The target was an HNH domain-containing protein from Christensenella.

Target sequence: MKKASTKACEISPEVKRAVAERDGGICVVCGRNVGLPEGHYVPRSKLGMGIPENIVCICRECHEKQHARGCGELVRRRMKEYLEEKYPGFPDEDRVYHKYPEELRL

Starting binder: QKLLSLEELESFAKKIIKEEPDKYSAKEIVKLFLAYAAKYSKSPAYIQLNVQRIYRFYRKELEKRKKQ

The predicted pose of the binder on its target:
């Protein structure tokens, strides 16, 4: 059984198709026609969810740069600008998996 | 597959608190939020997103009541 966080952060085939259609298979960072719908803006390592509001088409080169010191900031900025254009006002907090409050006394 | 509006989510959270605060355990609250979200999507990511949004409004409303 997969953990709830794993399920929420995976990119389903449905989301991949929707993102590919939205982005035209074009890397949203560099504009080359080699973008794959697998780029988490908030990365999986930070519990970024597999929702269209957090996923973009991105080429391998730009995807690798996203995590590099120095140039990664520019890649992340472009990804955020693009997603803000597509989903105005969608907050970063909603892109991240948060554990259910099963432990709260209510 | 539908992402609920923030207004719909806030209304649901307030309804649960207003009707019977303290009626529900944490497990019951999660089950209610899951049941509500599942009416509108079968996508685990969207269900999770909707539940997180409901939960955020629910906590905000609880904090308001504690301060009164």

Every structure here was computed, and every verdict on binding came from a predicted interface rather than a measurement.

We began with three mutations in the binder: p.Ala26Val, p.Leu34Phe and p.Gln52Glu. Ala26 rested on the target's Leu104, Leu34 had no steady contact, and Gln52 hydrogen-bonded to the target backbone at Val96 and His98. In prediction, this variant behaved as a severely compromised binder. No reliable pose emerged. Glutamate lacks glutamine's amide donor, which may have mattered against that backbone.

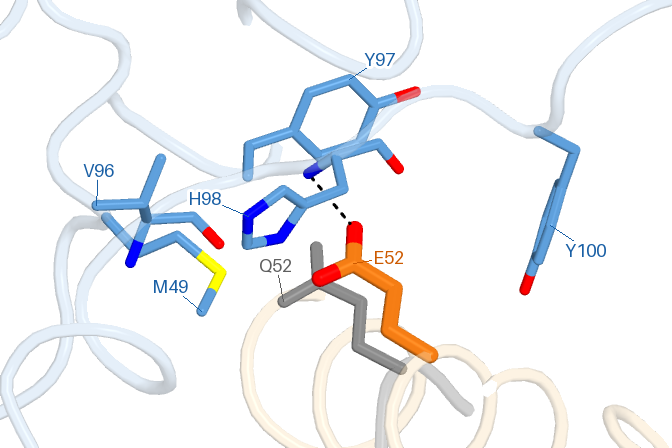
Here is p.Gln52Glu near target Val96, Tyr97 and His98, with the old side chain gray, the new one orange and the target's residues blue. Throughout, dashed lines are the polar contacts of just the one model drawn; only those that persist from model to model count as bonds in the text.

Next came p.Gln1Asn, p.Leu3Met and p.Leu49Asn. The first two positions only grazed the target, while Leu49, in helix 3, packed against its Met49, Phe90 and Asp94. With these applied, contact with the target was expected to weaken sharply. The binder could not be placed with confidence, perhaps because polar asparagine suited that largely greasy patch poorly.

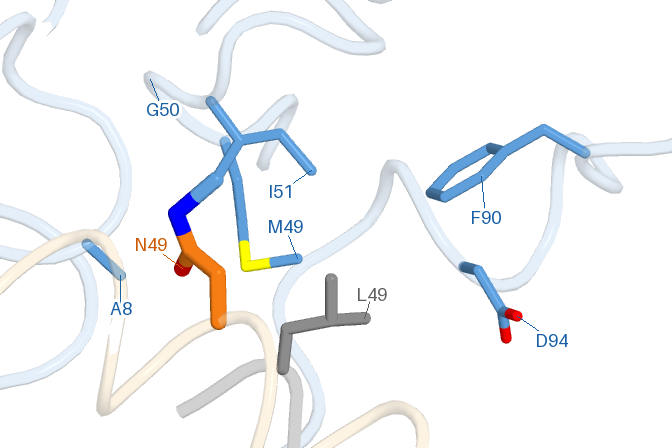
This is p.Leu49Asn among target Met49, Ile51, Phe90 and Asp94.

Then we had p.Ile29Leu, p.Pro44Leu and p.Tyr46Trp. Ile29 brushed the target's Leu106, Pro44 lay against its Lys7, and Tyr46 covered its Ile51 and Pro52 and hydrogen-bonded to its Glu53. The variant likely ranked far below the working design as a binder. Its pose was uncertain, but proline often starts helices well, so replacing it may have unsettled helix 3.

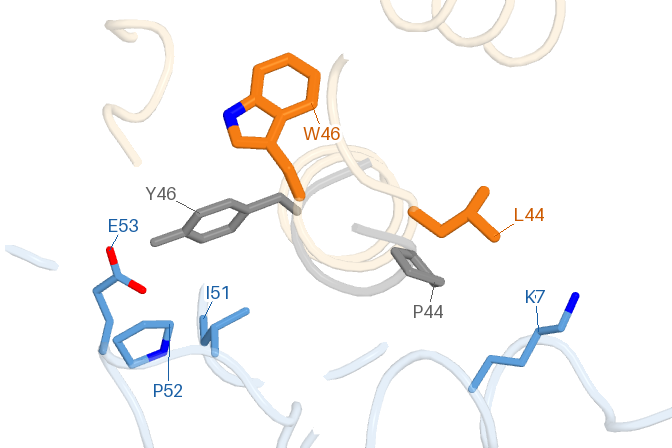
Laid onto the earlier pose, p.Tyr46Trp and p.Pro44Leu appear with target Lys7, Ile51, Pro52 and Glu53.

The following variant combined p.Leu3Asp, p.Gln48Met and p.Val51Ala. Of these residues, only Gln48 was firmly engaged, packing on the target's Ala8, Met49 and Tyr97 and hydrogen-bonding to its His98 backbone. The combination likely disfavored complex formation. No dependable pose remained; methionine may have been a poor substitute for an amide beside exposed backbone.

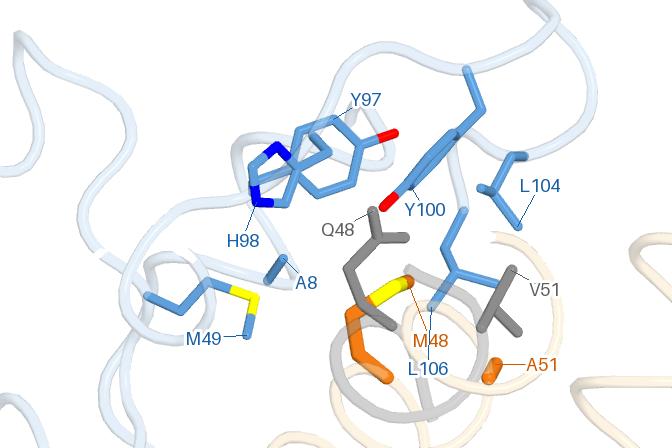
Here p.Gln48Met and p.Val51Ala are drawn with target Ala8, Met49, Tyr97 and His98.

We turned to p.Leu34Tyr, p.Ala45Gly and p.Lys60Glu. Only Ala45 had a steady contact, with the target's Ala8. Per the model, these mutations probably enhanced recognition of the target, and the variant became the working design. Gly45 lightly touched the target's Ala8, Met49 and Ile51, while binder Arg53 left target Asp94 and binder Arg56 lost target Glu93. Glycine perhaps eased a tight fit, though the contacts did not explain the gain.

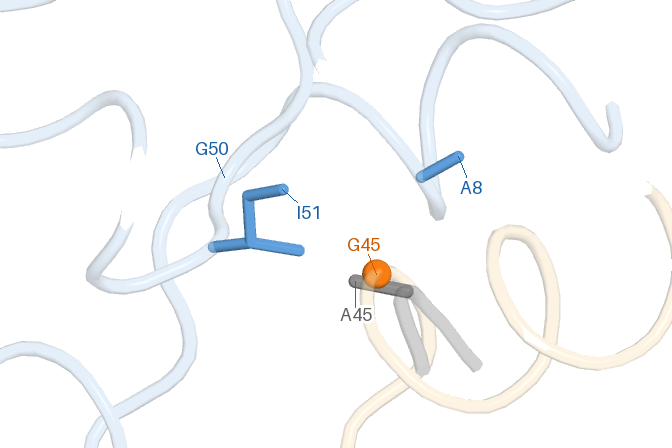
This is p.Ala45Gly beside target Ala8, Gly50 and Ile51.

On that background came p.Ser11Lys and p.Glu20Asn in helix 1 and p.Ala38Ser in helix 2, none at a steady contact. So, this variant versus the working design: the variant was predicted to bind tighter, and all three mutations were kept. The new residues also stayed off the target, so any benefit was presumably indirect.

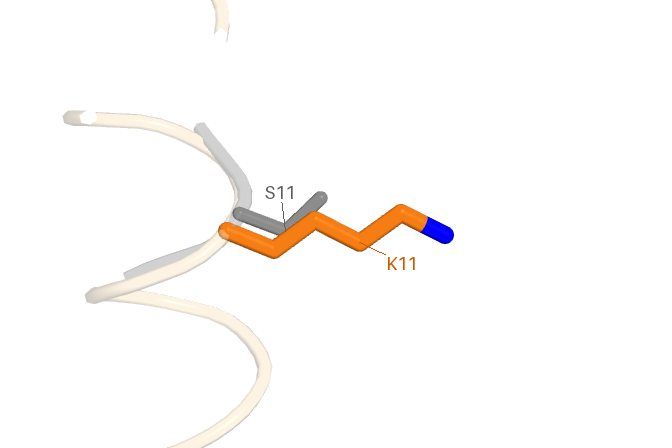
Here is p.Ser11Lys, with no target residue close enough to draw.

Next were p.Pro44Leu, p.Leu49Lys and p.Arg59Phe. Pro44 sat at the start of helix 3, Leu49 packed on the target's Phe90 and Asp94, and Arg59 skimmed its Leu104. The variant behaved, computationally, as a badly compromised binder, with no convincing pose. Burying lysine's charge against a phenyl ring could have been costly, although p.Pro44Leu was also a repeat suspect.

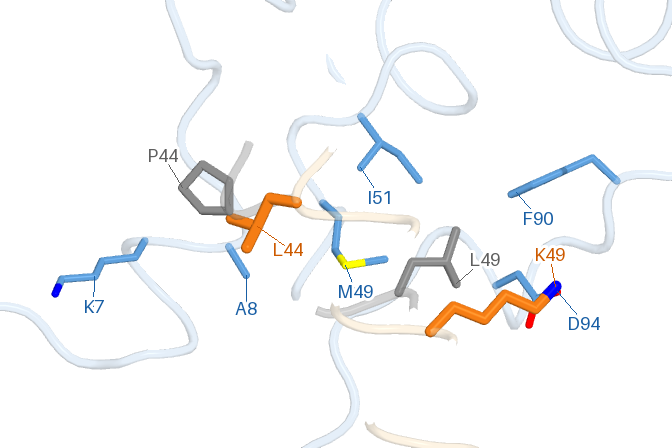
These are p.Leu49Lys and p.Pro44Leu with target Lys7, Met49, Phe90 and Asp94.

Then came p.Tyr36Glu, p.Tyr46Asn and p.Asn50His. Only Tyr46 was engaged, lying across the target's Ile51, Pro52 and Glu53 and hydrogen-bonding to the last of these. Once they were applied, contact with the target was expected to strengthen, and this became the working design. The pose shifted: Asn46, Ser41 and the Lys42 backbone hydrogen-bonded to the target's Glu14. Binder Arg56 regained target Glu93, while binder Gln48 lost its bond to target His98. Removing the bulky ring may have let the binder reseat.

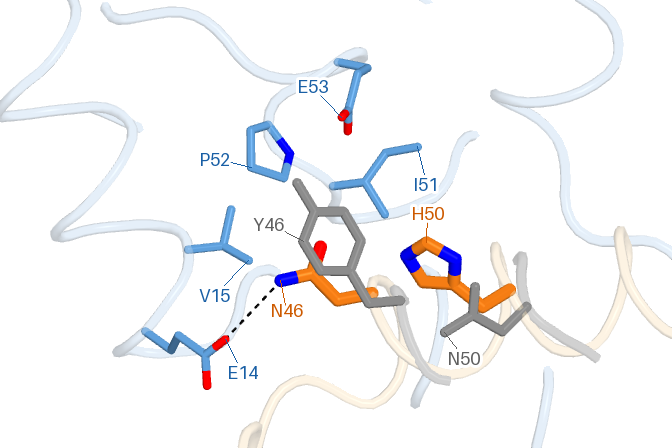
Here p.Tyr46Asn and p.Asn50His appear with target Glu14, Ile51, Pro52 and Glu53.

The next set was p.Pro21Ile, p.Phe57Leu and p.Arg59Lys. Pro21, in a loop, and Phe57 had no steady contact, and Arg59 just reached the target's Tyr100. With these, the binder likely ranked far below the working design. None of the new residues held the target. Binder Lys42 and Asn46 lost target Glu14, but binder Leu6 gained target Glu53 and Phe90, and Gln48 recovered its backbone bond. That mixed exchange left the large drop unexplained.

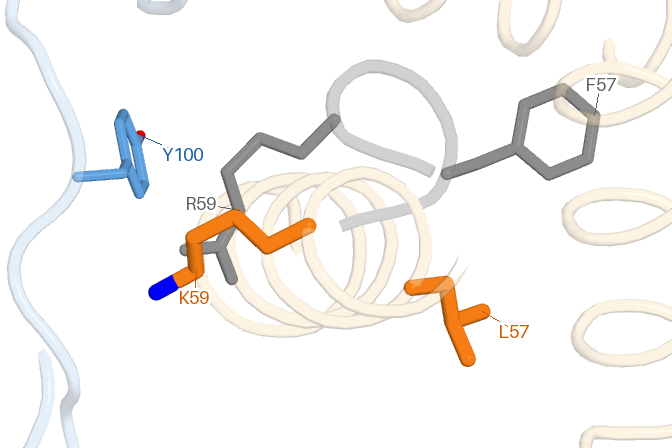
These are p.Arg59Lys and p.Phe57Leu, drawn with target Tyr100.

Another variant joined p.Pro21Ile with p.Leu9Gly and p.Ile54Gly, all at positions without steady target contact. Together they likely favored complex formation, and they were carried forward. The new residues stayed off the interface, but binder Leu3 now packed on the target's Glu14, Val15 and Pro52, while the hydrogen bonds to that glutamate disappeared. Trimming side chains in helices 1 and 3 may have let the binder's N-terminus settle onto the target. Evidently, neither Ile21 nor losing those bonds was necessarily harmful.

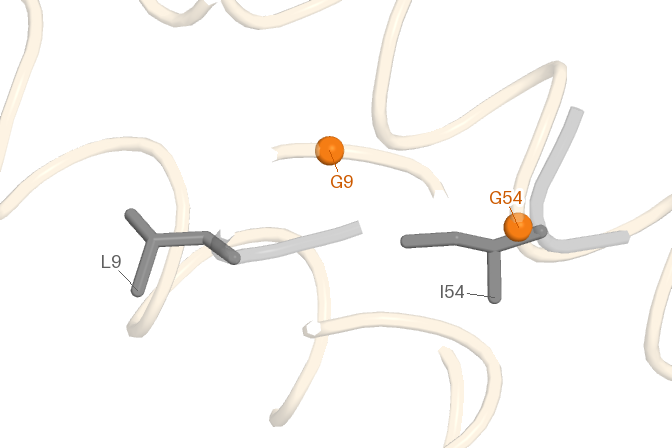
Here are p.Leu9Gly and p.Ile54Gly, with the old binder laid onto the new pose and no target residue in range.

From there we examined p.Leu6Val, p.Leu49Val and p.Gln52Arg. Both leucines packed on the target's Phe90, with Leu49 also reaching its Ile51 and Asp94, while Gln52 hydrogen-bonded to the target backbone at Val96 and His98 and through its own backbone to target Tyr100. Per the model, recognition of the target was probably greatly impaired. Both valines kept Phe90, but Val49 lost Asp94, and Arg52 traded the hydrogen bonds for salt bridges with the target's Asp94 and Glu103. Charge pairing apparently could not make up for the lost fit.

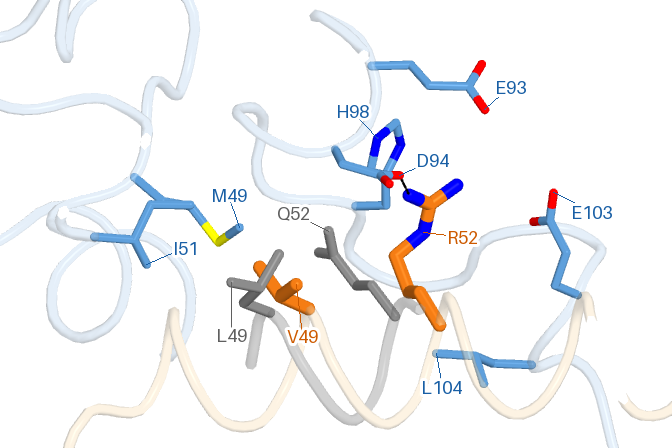
These are p.Gln52Arg and p.Leu49Val with target Ile51, Asp94, His98 and Glu103.

Next came p.Gly45Phe, p.Asn46Trp and p.Arg56Gly. Gly45 skirted the target's Lys7, Ala8 and Met49 through Ile51, Asn46 grazed that same Ile51, and Arg56 formed a salt bridge with target Asp94. So, variant versus working design: the variant was predicted to bind much more weakly. No trustworthy pose was found. Large rings plausibly crowded the start of helix 3, and glycine could not supply the salt bridge.

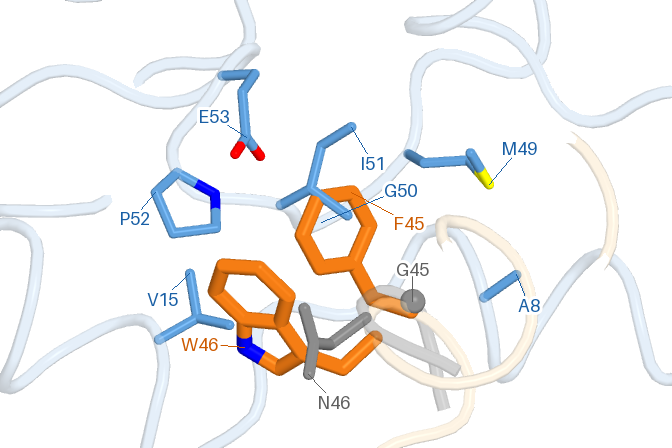
Laid onto the earlier pose, p.Gly45Phe and p.Asn46Trp appear with target Ala8, Met49, Gly50 and Ile51.

Then we had p.Leu6Val, p.Val30Ile and p.Arg56Val, replacing residues that met the target's Phe90, Leu106 and Asp94, respectively. In the model, this variant behaved as a compromised binder. Val6 held its contact, but Ile30 only brushed the target's Glu102 and Glu103, Val56 had no steady partner, and binder Tyr55 slipped off target Leu104. Both the missing salt bridge and the looser grip on the target's tail probably contributed.

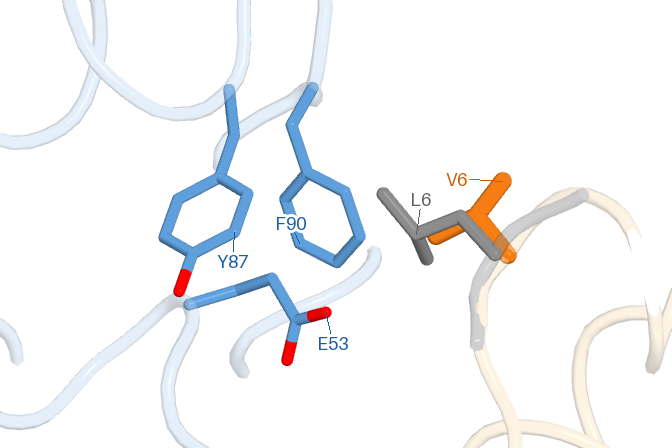
This is p.Leu6Val near target Glu53, Tyr87 and Phe90.

The following variant carried p.Ala26Phe, p.Gly45Asp and p.Leu49Thr. Ala26 grazed the target's Leu104, Gly45 lay close to its Ala8 and Gly50, and Leu49 packed on its Ile51, Phe90 and Asp94. With these applied, contact with the target was expected to weaken drastically. The pose was unresolved. Aspartate may have lacked room, and threonine offered far less nonpolar surface than leucine.

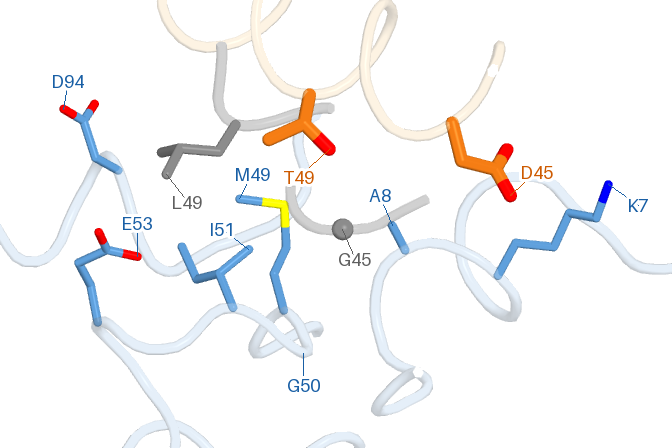
Here p.Leu49Thr and p.Gly45Asp are drawn with target Ala8, Met49, Ile51 and Asp94.

We moved to p.Ser43Asn, p.Val51Thr and p.Arg56Glu. Ser43 hydrogen-bonded to the target's Ser12, Val51 lightly touched its Tyr100, and Arg56 paired with its Asp94. The variant likely ranked far below the working design as a binder. Asn43 preserved the hydrogen bond, but Thr51 and Glu56 had no steady contact, and binder Gln48 left target Ala8. Facing an aspartate with another acid was the likeliest cost.

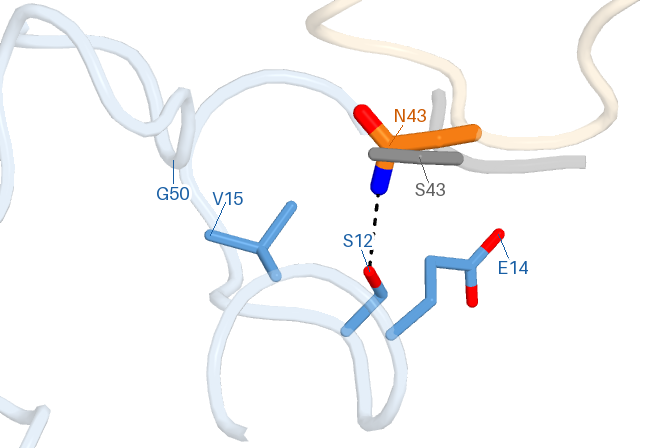
This is p.Ser43Asn with target Ser12, Glu14 and Val15.

Next were p.Leu6Gln, p.Lys27Glu and p.Tyr55Gly. Leu6 lay on the target's Phe90, Lys27 on its Leu104, and Tyr55 on its Tyr100 and Leu104. These mutations likely disfavored complex formation strongly. Gln6 and Gly55 kept only glancing contacts, and Glu27 had no steady one. Binder residues 41 to 43 hydrogen-bonded to target Glu14, which apparently could not offset so much lost packing.

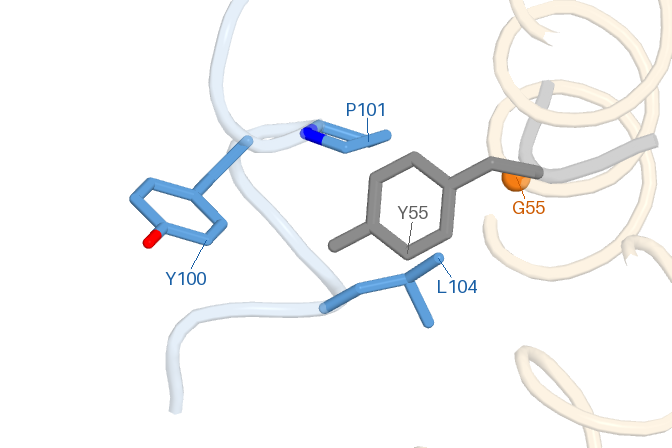
Here is p.Tyr55Gly beside target Tyr100, Pro101 and Leu104.

Then came p.Lys27Arg, p.Gln48Leu and p.Gln52Glu. Lys27 rested on the target's Leu104, Gln48 packed on its Ala8, Met49 and Tyr97, and Gln52 bonded to its Val96 and His98 backbone. Per the model, recognition of the target was probably severely impaired. Arg27 lost contact, Leu48 kept only Tyr97, and Glu52 lay against Leu104 without the hydrogen bonds. The two amides seemed to provide a fit that their replacements could not.

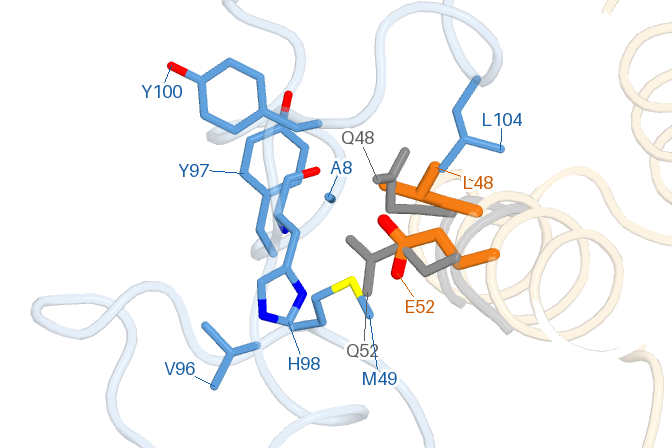
These are p.Gln52Glu and p.Gln48Leu with target Val96, Tyr97, His98 and Leu104.

The best design overall was therefore the one completed by p.Leu9Gly, p.Pro21Ile and p.Ile54Gly. It had a confidently modelled interface and was predicted to bind far better than the start.

Final binder: QKLLSLEEGEKFAKKIIKENIDKYSAKEIVKLFYAEASKYSKSPGNIQLHVQRGYRFYREELEKRKKQ

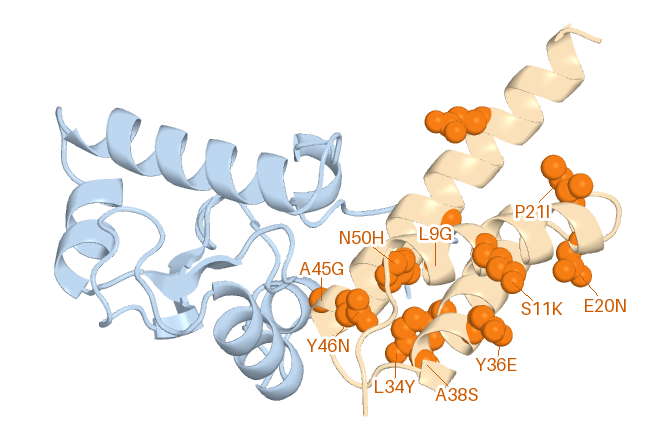
The final complex shows the target in pale blue and the binder in pale orange, with side chains that differ from the start as orange spheres.

So what did this target want? Mutations always came in threes, so each preference remained an inference, but the predictions favored an interface carried by helix 3. That meant leucine at binder position 49 against the target's Ile51 and Phe90, glutamine at 48 against its Ala8, Met49 and Tyr97, and glutamine at 52 to bond with its Val96 and His98 backbone. They also favored an aromatic ring at 55 against the target's Tyr100 and Leu104, and arginine at 56 opposite its Asp94.

Around that core, the predictions favored binder leucines at 3 and 6 on the target's Val15, Pro52 and Phe90, with binder Lys27, Val30 and Tyr34 packing on the target's Leu104 and Leu106. At the start of helix 3, they favored a hydrogen-bonding residue at 43 for target Ser12, proline at 44, and small residues at 45 and 46. They disfavored variants with extra bulk there, polar or shorter side chains at 49, replacements for either glutamine, or loss of the positive charge at 56.